The target is a frataxin domain-containing protein from Anaplasma, or possibly one domain of it. The site is a helical face rich in charged and polar side chains, together with an adjoining loop and nearby strands. The binder is a nanobody of 115 residues.

Target sequence: MKSSPTSDLKVVARDALDSLLSMIEQVDVEGRIECDAGDGIIEATCDGLVYLISWHQPSSQIWVASPISGSVRFSYNADDALWRDTQNARELLSFVKQDICAAFGLREQ

Starting nanobody sequence: QLQLVESGGGLVQAGGSMRLSCAASRNIRSQPMGWHRQAPGKQRELVAKIDRDETDYADSVKGRFTISRDNTKNTVYLQMNSLKVEDTAVYYCAAESRIFVSDYWGQGTQVTVSS

Predicted starting complex, target first:
């Protein structure tokens, strides 16, 4: 019995999510964001707004729920080793950095 | 993938000092970081852990070892003073995942304390 190619993506997604959490902590220089992380989920809250990032096992995707961009879904592209959104191929880390800063009104880095 | 590369190990006389470095390949600001060691014939044990500015140490190294981090360089350090022969081990850098119950590991660096 063969494991599916996507069974290993949780390990790659783990790295992406930990990297995202580190980026959020770095951009939040004023300590305005409350982050709750675990179980494949990052929940960032600021001024009553919620920014959610999660690993979705059935699709092997990383899902973003943004108060300003709505739902954005990212698939792993093994050729360039990057997570890219399914509609516009935007790269995960740079997209979330720009989007969460806009959503929470954070000063530019 | 996150890569952790330890350096700074080698041979040192008992009573001496040594500083280990762990270079991370990406931003590790959110991650608890630690040093573990494995002496010949023994199980790997936690030596020191740092989570943001909170540190914790194994009883056997308290007062002698100091863990620190420089987030601008994505690097974690272990300053080892008053070294003893029993500190001889392979020292491993580890990063904890906040998201899942799992760790990232380096390949290790040898520290040998001679009497």
């Amino acid at each position: 019995m063969k494991s599916s190619p996507t069974s290993d993506l949780k390990v790659v997604a783990r790295d992406a999510l930990d990297s995202l959490l580190s980026m959020i902590e770095q951009v939040d220089v004023e300590g305005r964001i409350e982050c709750d992380a675990g179980d494949g989920i990052i929940e960032a809250t600021c001024d009553g707004l919620v920014y959610l990032i999660s690993w979705h096992q059935p699709s092997s995707q990383i899902w973003v729920a943004s108060p300003i961009s709505g739902s954005v879904r990212f698939s792993y592209n093994a050729d360039d080793a990057l997570w890219r959104d399914t509609q516009n191929a935007r790269e995960l880390l740079s997209f979330v950095k720009q989007d969460i800063c806009a959503a929470f009104g954070l000063r530019e880095q | 993938q996150l890569q952790l590369v330890e350096s700074g190990g080698g041979l040192v006389q008992a009573g001496g000092s040594m500083r280990l470095s762990c270079a991370a390949s990406r931003n590790i600001r959110s991650q608890p970081m630690g040093w573990h060691r494995q002496a010949p014939g023994k199980q790997r044990e936690l030596v020191a852990k740092i989570d943001r500015d909170e540190t914790d140490y194994a009883d056997s190294v308290k007062g002698r070892f100091t863990i620190s981090r420089d987030n601008t360089k994505n690097t974690v350090y272990l300053q080892m003073n008053s070294l003893k022969v029993e500190d001889t081990a392979v020292y491993y850098c580890a990063a904890e995942s906040r998201i899942f119950v799992s760790d990232y590991w380096g390949q290790g660096t040898q520290v040998t304390v001679s009497s």

Residues are numbered sequentially along each chain, not by an antibody scheme. Structures and outcomes alike are computed rather than measured, with each effect drawn from a comparison of predicted interfaces.

The first mutant is Asn27Gln, in the nanobody's CDR1, where asparagine hydrogen-bonds to target Gln26 and Ser22, including the backbone of the latter. Introduced into this binder, the change is a large setback for predicted binding. Glutamine still reaches Gln26 but only rests against Ser22, and binder Ser30 also loses bonds to that serine. One extra methylene probably puts the loop out of register.

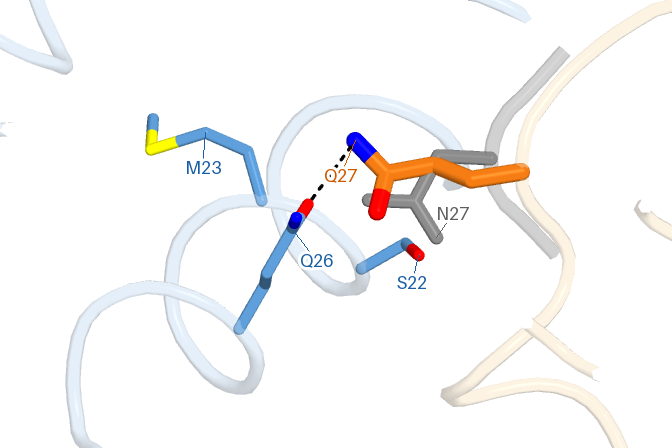
Asn27Gln beside target Ser22, Met23 and Gln26, with the old side chain gray, the new one orange and target residues blue. Each close-up shows one of several predicted models, with close polar atoms joined by dashes; the text follows the consensus of the predictions, so the two can differ.

Asp53Gly removes a CDR2 side chain that has no lasting contact with the target. Checked in silico, it looks like a wash and is not kept. Glycine makes no steady contact either, which suggests that the position lies outside the interface.

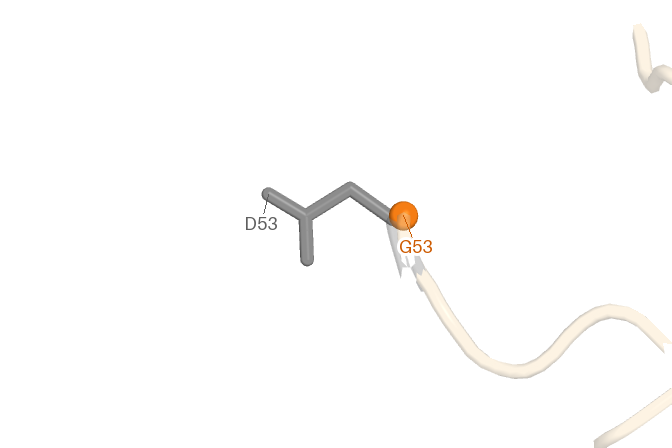
Asp53Gly, with no target residue close enough to be drawn.

Tyr104Arg replaces a CDR3 tyrosine that lies against target Arg14 and Asp15 and hydrogen-bonds to both, as well as to Asp18. Per the model, it probably impairs recognition severely. No reliable pose emerges, so new contacts cannot be read. Arginine might seem suited to the two aspartates, but it gives up the ring and would bring a positive charge close to Arg14.

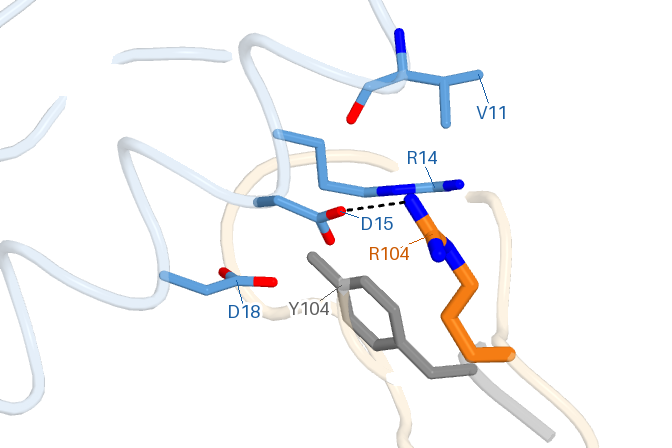
Tyr104Arg with target Val11, Arg14, Asp15 and Asp18.

Ile99Leu alters a CDR3 residue that nestles among target Leu17, Asp18, Gly40 and Ile42, while its backbone pairs with that of Asp39 and Gly40. The change is a major setback for modelled binding, and the nanobody can no longer be placed with confidence. The two side chains are isomers, so shape is the likely issue: isoleucine branches at the beta carbon, leucine one carbon farther out.

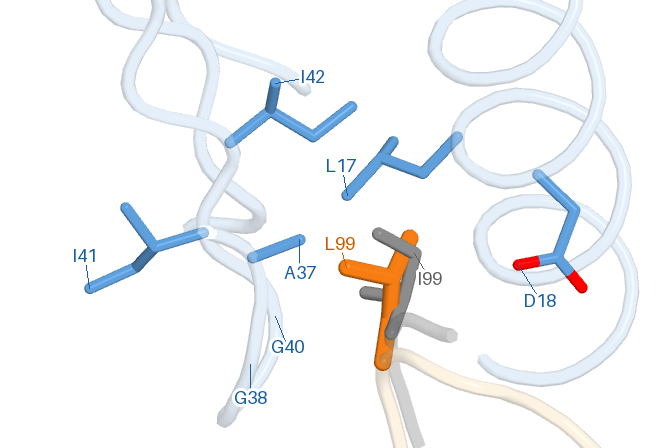
Ile99Leu among target Leu17, Asp18, Gly40, Ile42 and their neighbours.

Phe100Tyr adds a hydroxyl to the CDR3 ring that touches target Lys10, Arg14, Gly40 and Trp55. In silico it looks like an upgrade, and this mutant becomes the best design so far. The ring trades its contact with Trp55 for one with target Asp39, while binder Ser102 and Tyr104 each loosen their hold on Arg14. A polar tip may suit these charged surroundings, although no new hydrogen bond appears to explain the gain.

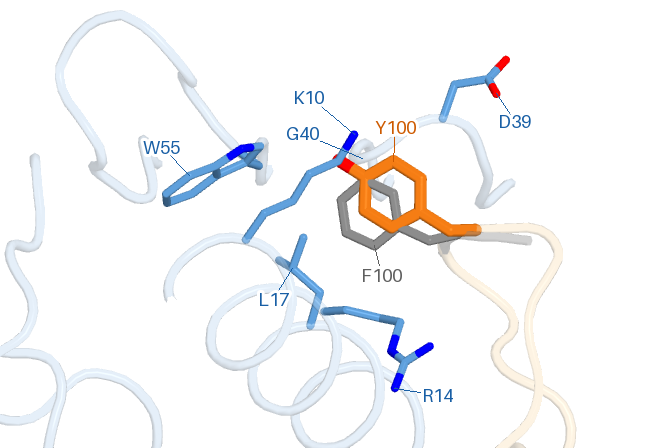
Phe100Tyr with target Lys10, Arg14, Leu17, Asp39, Gly40 and Trp55.

With Tyr100 carried forward, Gln31Arg changes a CDR1 residue that leans on target Asp18. The model suggests that recognition suffers badly, and it gives no dependable pose. A salt bridge is conceivable on paper, but binder Ser97, Arg98 and Tyr104 already bond to Asp18, and a longer side chain may crowd them.

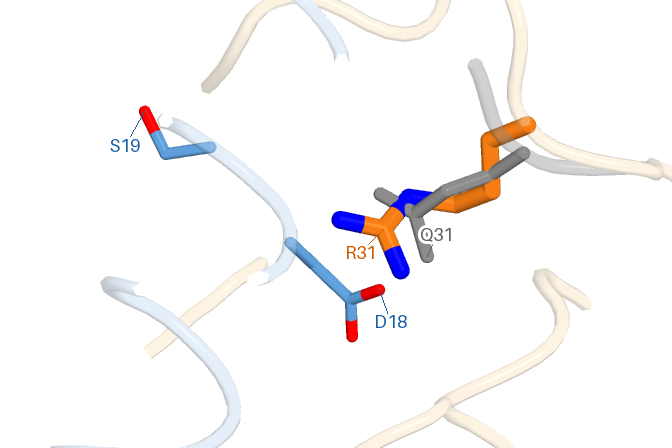
Gln31Arg laid onto the earlier design's pose, near target Asp18 and Ser19.

Ile99Leu now returns alongside Tyr100, replacing an isoleucine that still touches target Leu17, Asp18, Gly40 and Ile42. In this binder too it is a large setback for predicted binding, with no trustworthy pose. The apparent preference for isoleucine's shape holds with either aromatic neighbour.

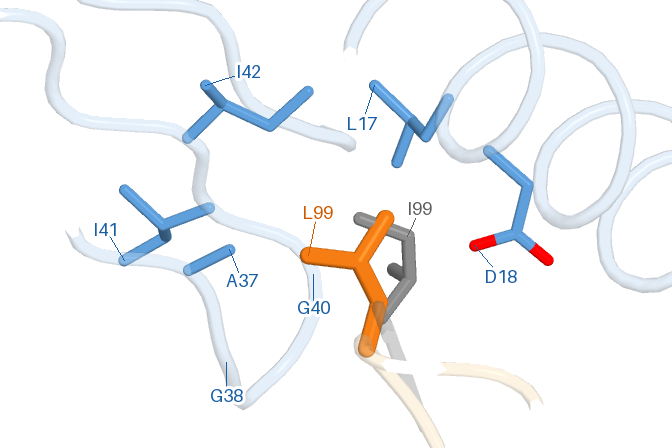
Ile99Leu in the Tyr100 design, with target residues including Leu17, Asp18, Gly40 and Ile42.

Tyr104His puts a smaller ring where tyrosine covers target Arg14 and Asp15 and hydrogen-bonds to Arg14 and Asp18. Checked computationally, it looks like a steep downgrade, and the arrangement of the complex is uncertain. Taken with the arginine mutant, this suggests that the site needs both the broad ring and the reach of its hydroxyl.

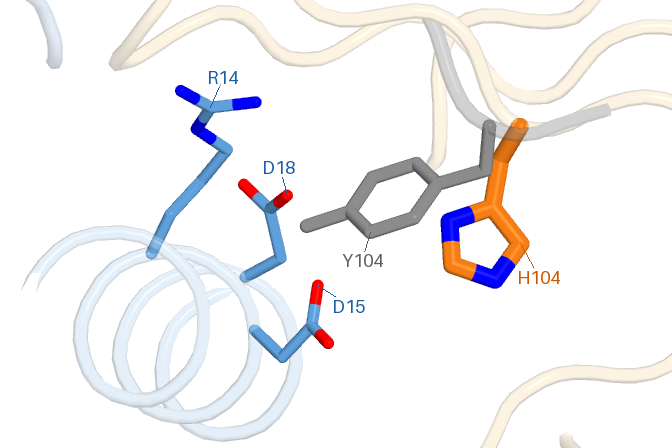
Tyr104His beside target Arg14, Asp15 and Asp18.

Ser30His enlarges a CDR1 serine that sits against target Leu21, Ser22 and Glu25 and bonds to Ser22 through both backbone and side chain. Per the model, recognition is probably much poorer. No clear pose is found, perhaps because an imidazole cannot fit where the small hydroxyl tucks against the helix.

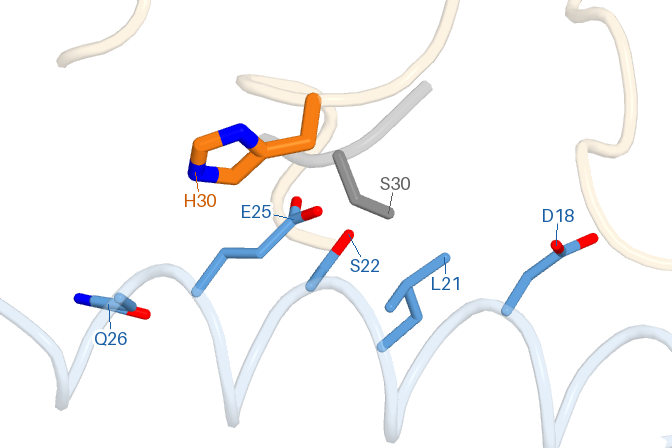
Ser30His with target Asp18, Leu21, Ser22, Glu25 and Gln26.

Ser30Arg replaces the same serine, bonded to target Ser22, with a flexible, positive side chain near target Glu25. It is a severe setback for computed binding and again leaves the pose unresolved. Both replacements are bulky and lack the hydroxyl, so close fit probably matters more here than complementary charge.

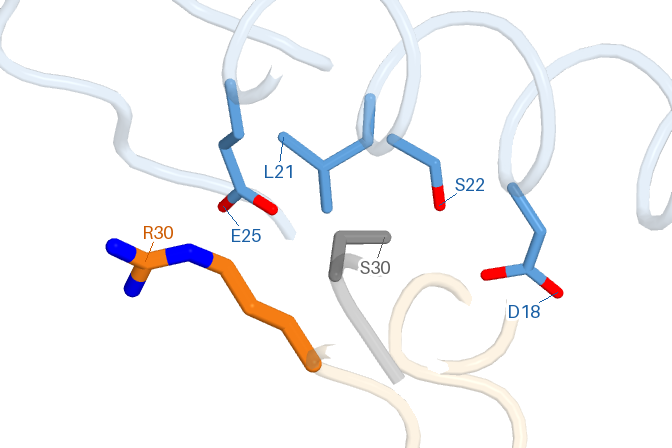
Ser30Arg with target Asp18, Leu21, Ser22 and Glu25.

Ser102Gly strips the side chain from a CDR3 residue that hydrogen-bonds to target Arg14. In silico it looks like an upgrade, and it joins Tyr100 in the best design so far. Glycine only grazes Arg14 and binder Arg29 slips off target Ser22, but Tyr100 now reaches target Trp55. The freer backbone may let CDR3 settle in a way that is worth more than the lost bond.

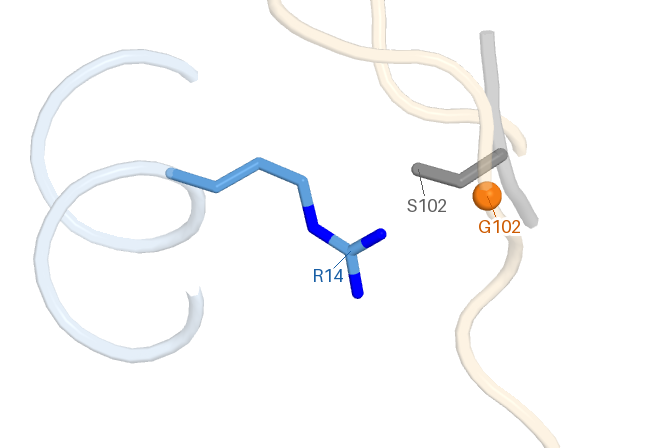
Ser102Gly next to target Arg14.

Gly102Glu swaps that glycine, scarcely in contact with target Arg14, for an acidic residue. The model indicates that it probably impairs recognition, so glycine stays. Glutamate does form a salt bridge and a backbone hydrogen bond with Arg14, yet binder Tyr100 loses Trp55. That contact is missing with serine too, which fits the idea that a side chain here restricts how the loop settles.

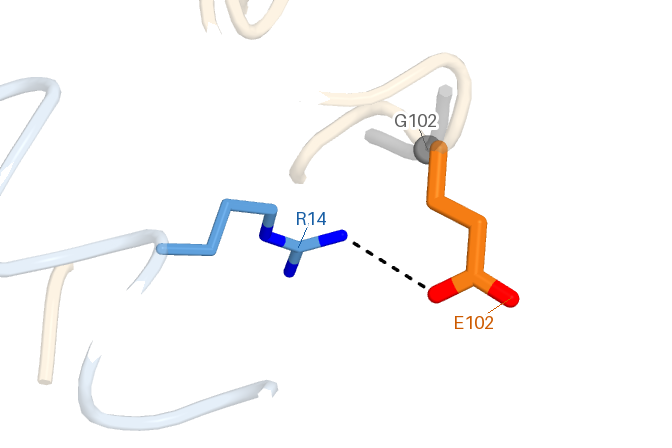
Gly102Glu next to target Arg14.

Arg26His changes a CDR1 arginine that forms a salt bridge with target Asp15 and runs along Asp18 and Ser19. Introduced here, it is a large setback for expected binding. Histidine hydrogen-bonds to Ser19, but the bridge is gone, as are the backbone bonds from binder Leu2 to target Asp15 and from binder Arg29 to target Ser22. New links from binder Ser30 and Arg98 to target Glu25 do not compensate, so arginine's length and charge probably anchor this edge of the interface.

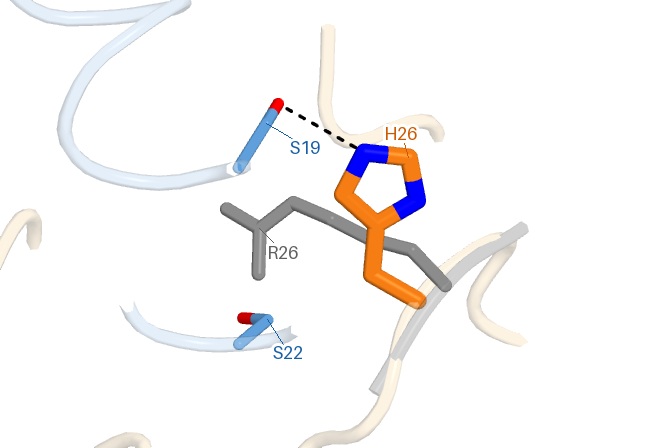
Arg26His near target Ser19 and Ser22, with the old binder laid onto the new pose.

Ser97Glu alters a CDR3 serine that touches target Arg14 and hydrogen-bonds to Asp18. By computation it looks like a sharp downgrade, without a convincing pose. Glutamate could in principle pair with Arg14, but it probably puts too much bulk and negative charge beside Asp18.

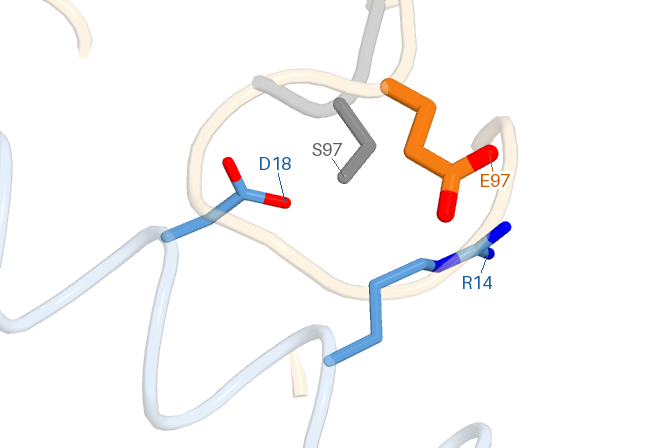
Ser97Glu laid onto the earlier design's pose, with target Arg14 and Asp18.

Gln31Tyr brings an aromatic ring to the CDR1 position where glutamine rests on target Asp18. Per the model, it probably harms recognition greatly, and the nanobody's placement becomes unreliable. As with arginine, the side chain may simply be too large.

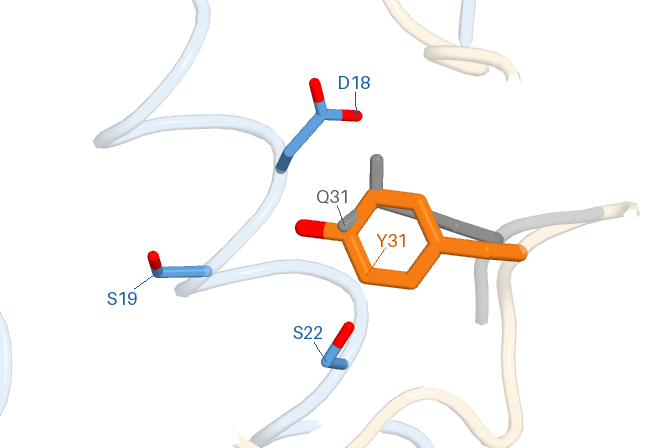
Gln31Tyr beside target Asp18, Ser19 and Ser22.

Gln31Phe replaces the same glutamine against target Asp18 with a ring that has no hydroxyl. This is also a major setback for predicted binding, with no settled pose. Charged, polar and nonpolar replacements fare alike, which points to bulk or the loss of the amide as the common cause.

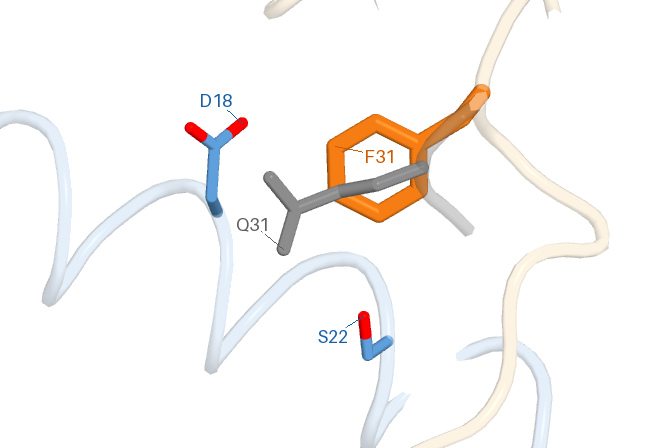
Gln31Phe beside target Asp18 and Ser22.

Ile99Thr puts a smaller, polar, beta-branched residue where isoleucine meets target Leu17, Asp18, Gly40 and Ile42. Checked in silico, it looks like a downgrade, though a milder one than leucine. Threonine keeps the backbone pairing with target Asp39 and Gly40 and adds hydrogen bonds to Asp18, while binder Asn27 loses its backbone bond to target Ser22. Beta branching probably preserves the pose, but the added polar contacts seem not to make up for the lost hydrophobic bulk.

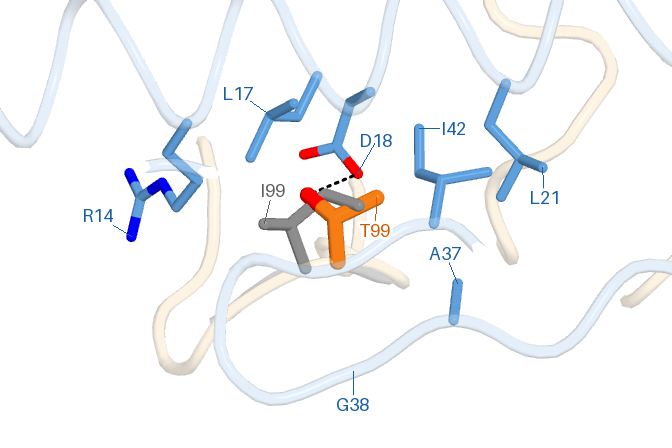
Ile99Thr among target Arg14, Leu17, Asp18, Leu21, Ala37, Gly38 and Ile42.

The best design overall carries Phe100Tyr and Ser102Gly. It is predicted to be far better than the starting nanobody, and its interface is modelled with confidence.

Final nanobody sequence: QLQLVESGGGLVQAGGSMRLSCAASRNIRSQPMGWHRQAPGKQRELVAKIDRDETDYADSVKGRFTISRDNTKNTVYLQMNSLKVEDTAVYYCAAESRIYVGDYWGQGTQVTVSS

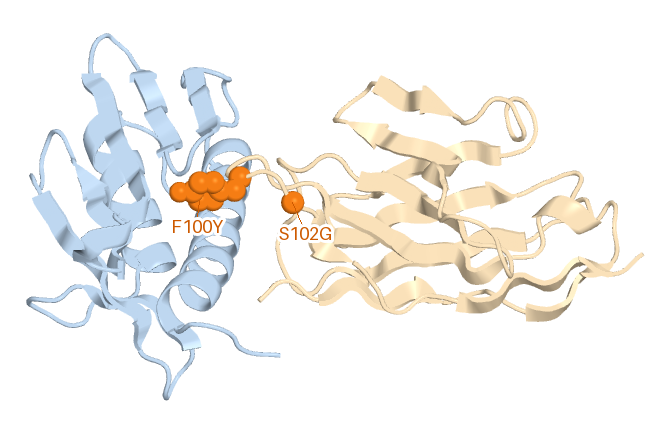
The final complex, with the target pale blue, the binder pale orange and the changes Phe100Tyr and Ser102Gly as orange spheres.

Against this target, the predictions favor a binder that meets the helix with closely fitted polar residues. In CDR1 that means a long, positive Arg26 for target Asp15, compact Asn27 and Ser30 around target Ser22, and Gln31 rather than anything bulkier beside target Asp18. In CDR3 they favor Ser97 and Tyr104 as hydrogen-bond partners for Asp18, and a hydrophobic, beta-branched Ile99 against target Leu17 and Ile42. They also favor tyrosine at binder position 100, by target Lys10, Asp39 and Trp55, with glycine at 102.

The changes to avoid, by these predictions, are added bulk at binder positions 27, 30, 31 and 97, altered branching or added polarity at 99, and the loss of Arg26 or Tyr104. A nearby opposite charge is not reason enough to add a charged side chain, since fit appears to count for more on this surface than an extra salt bridge.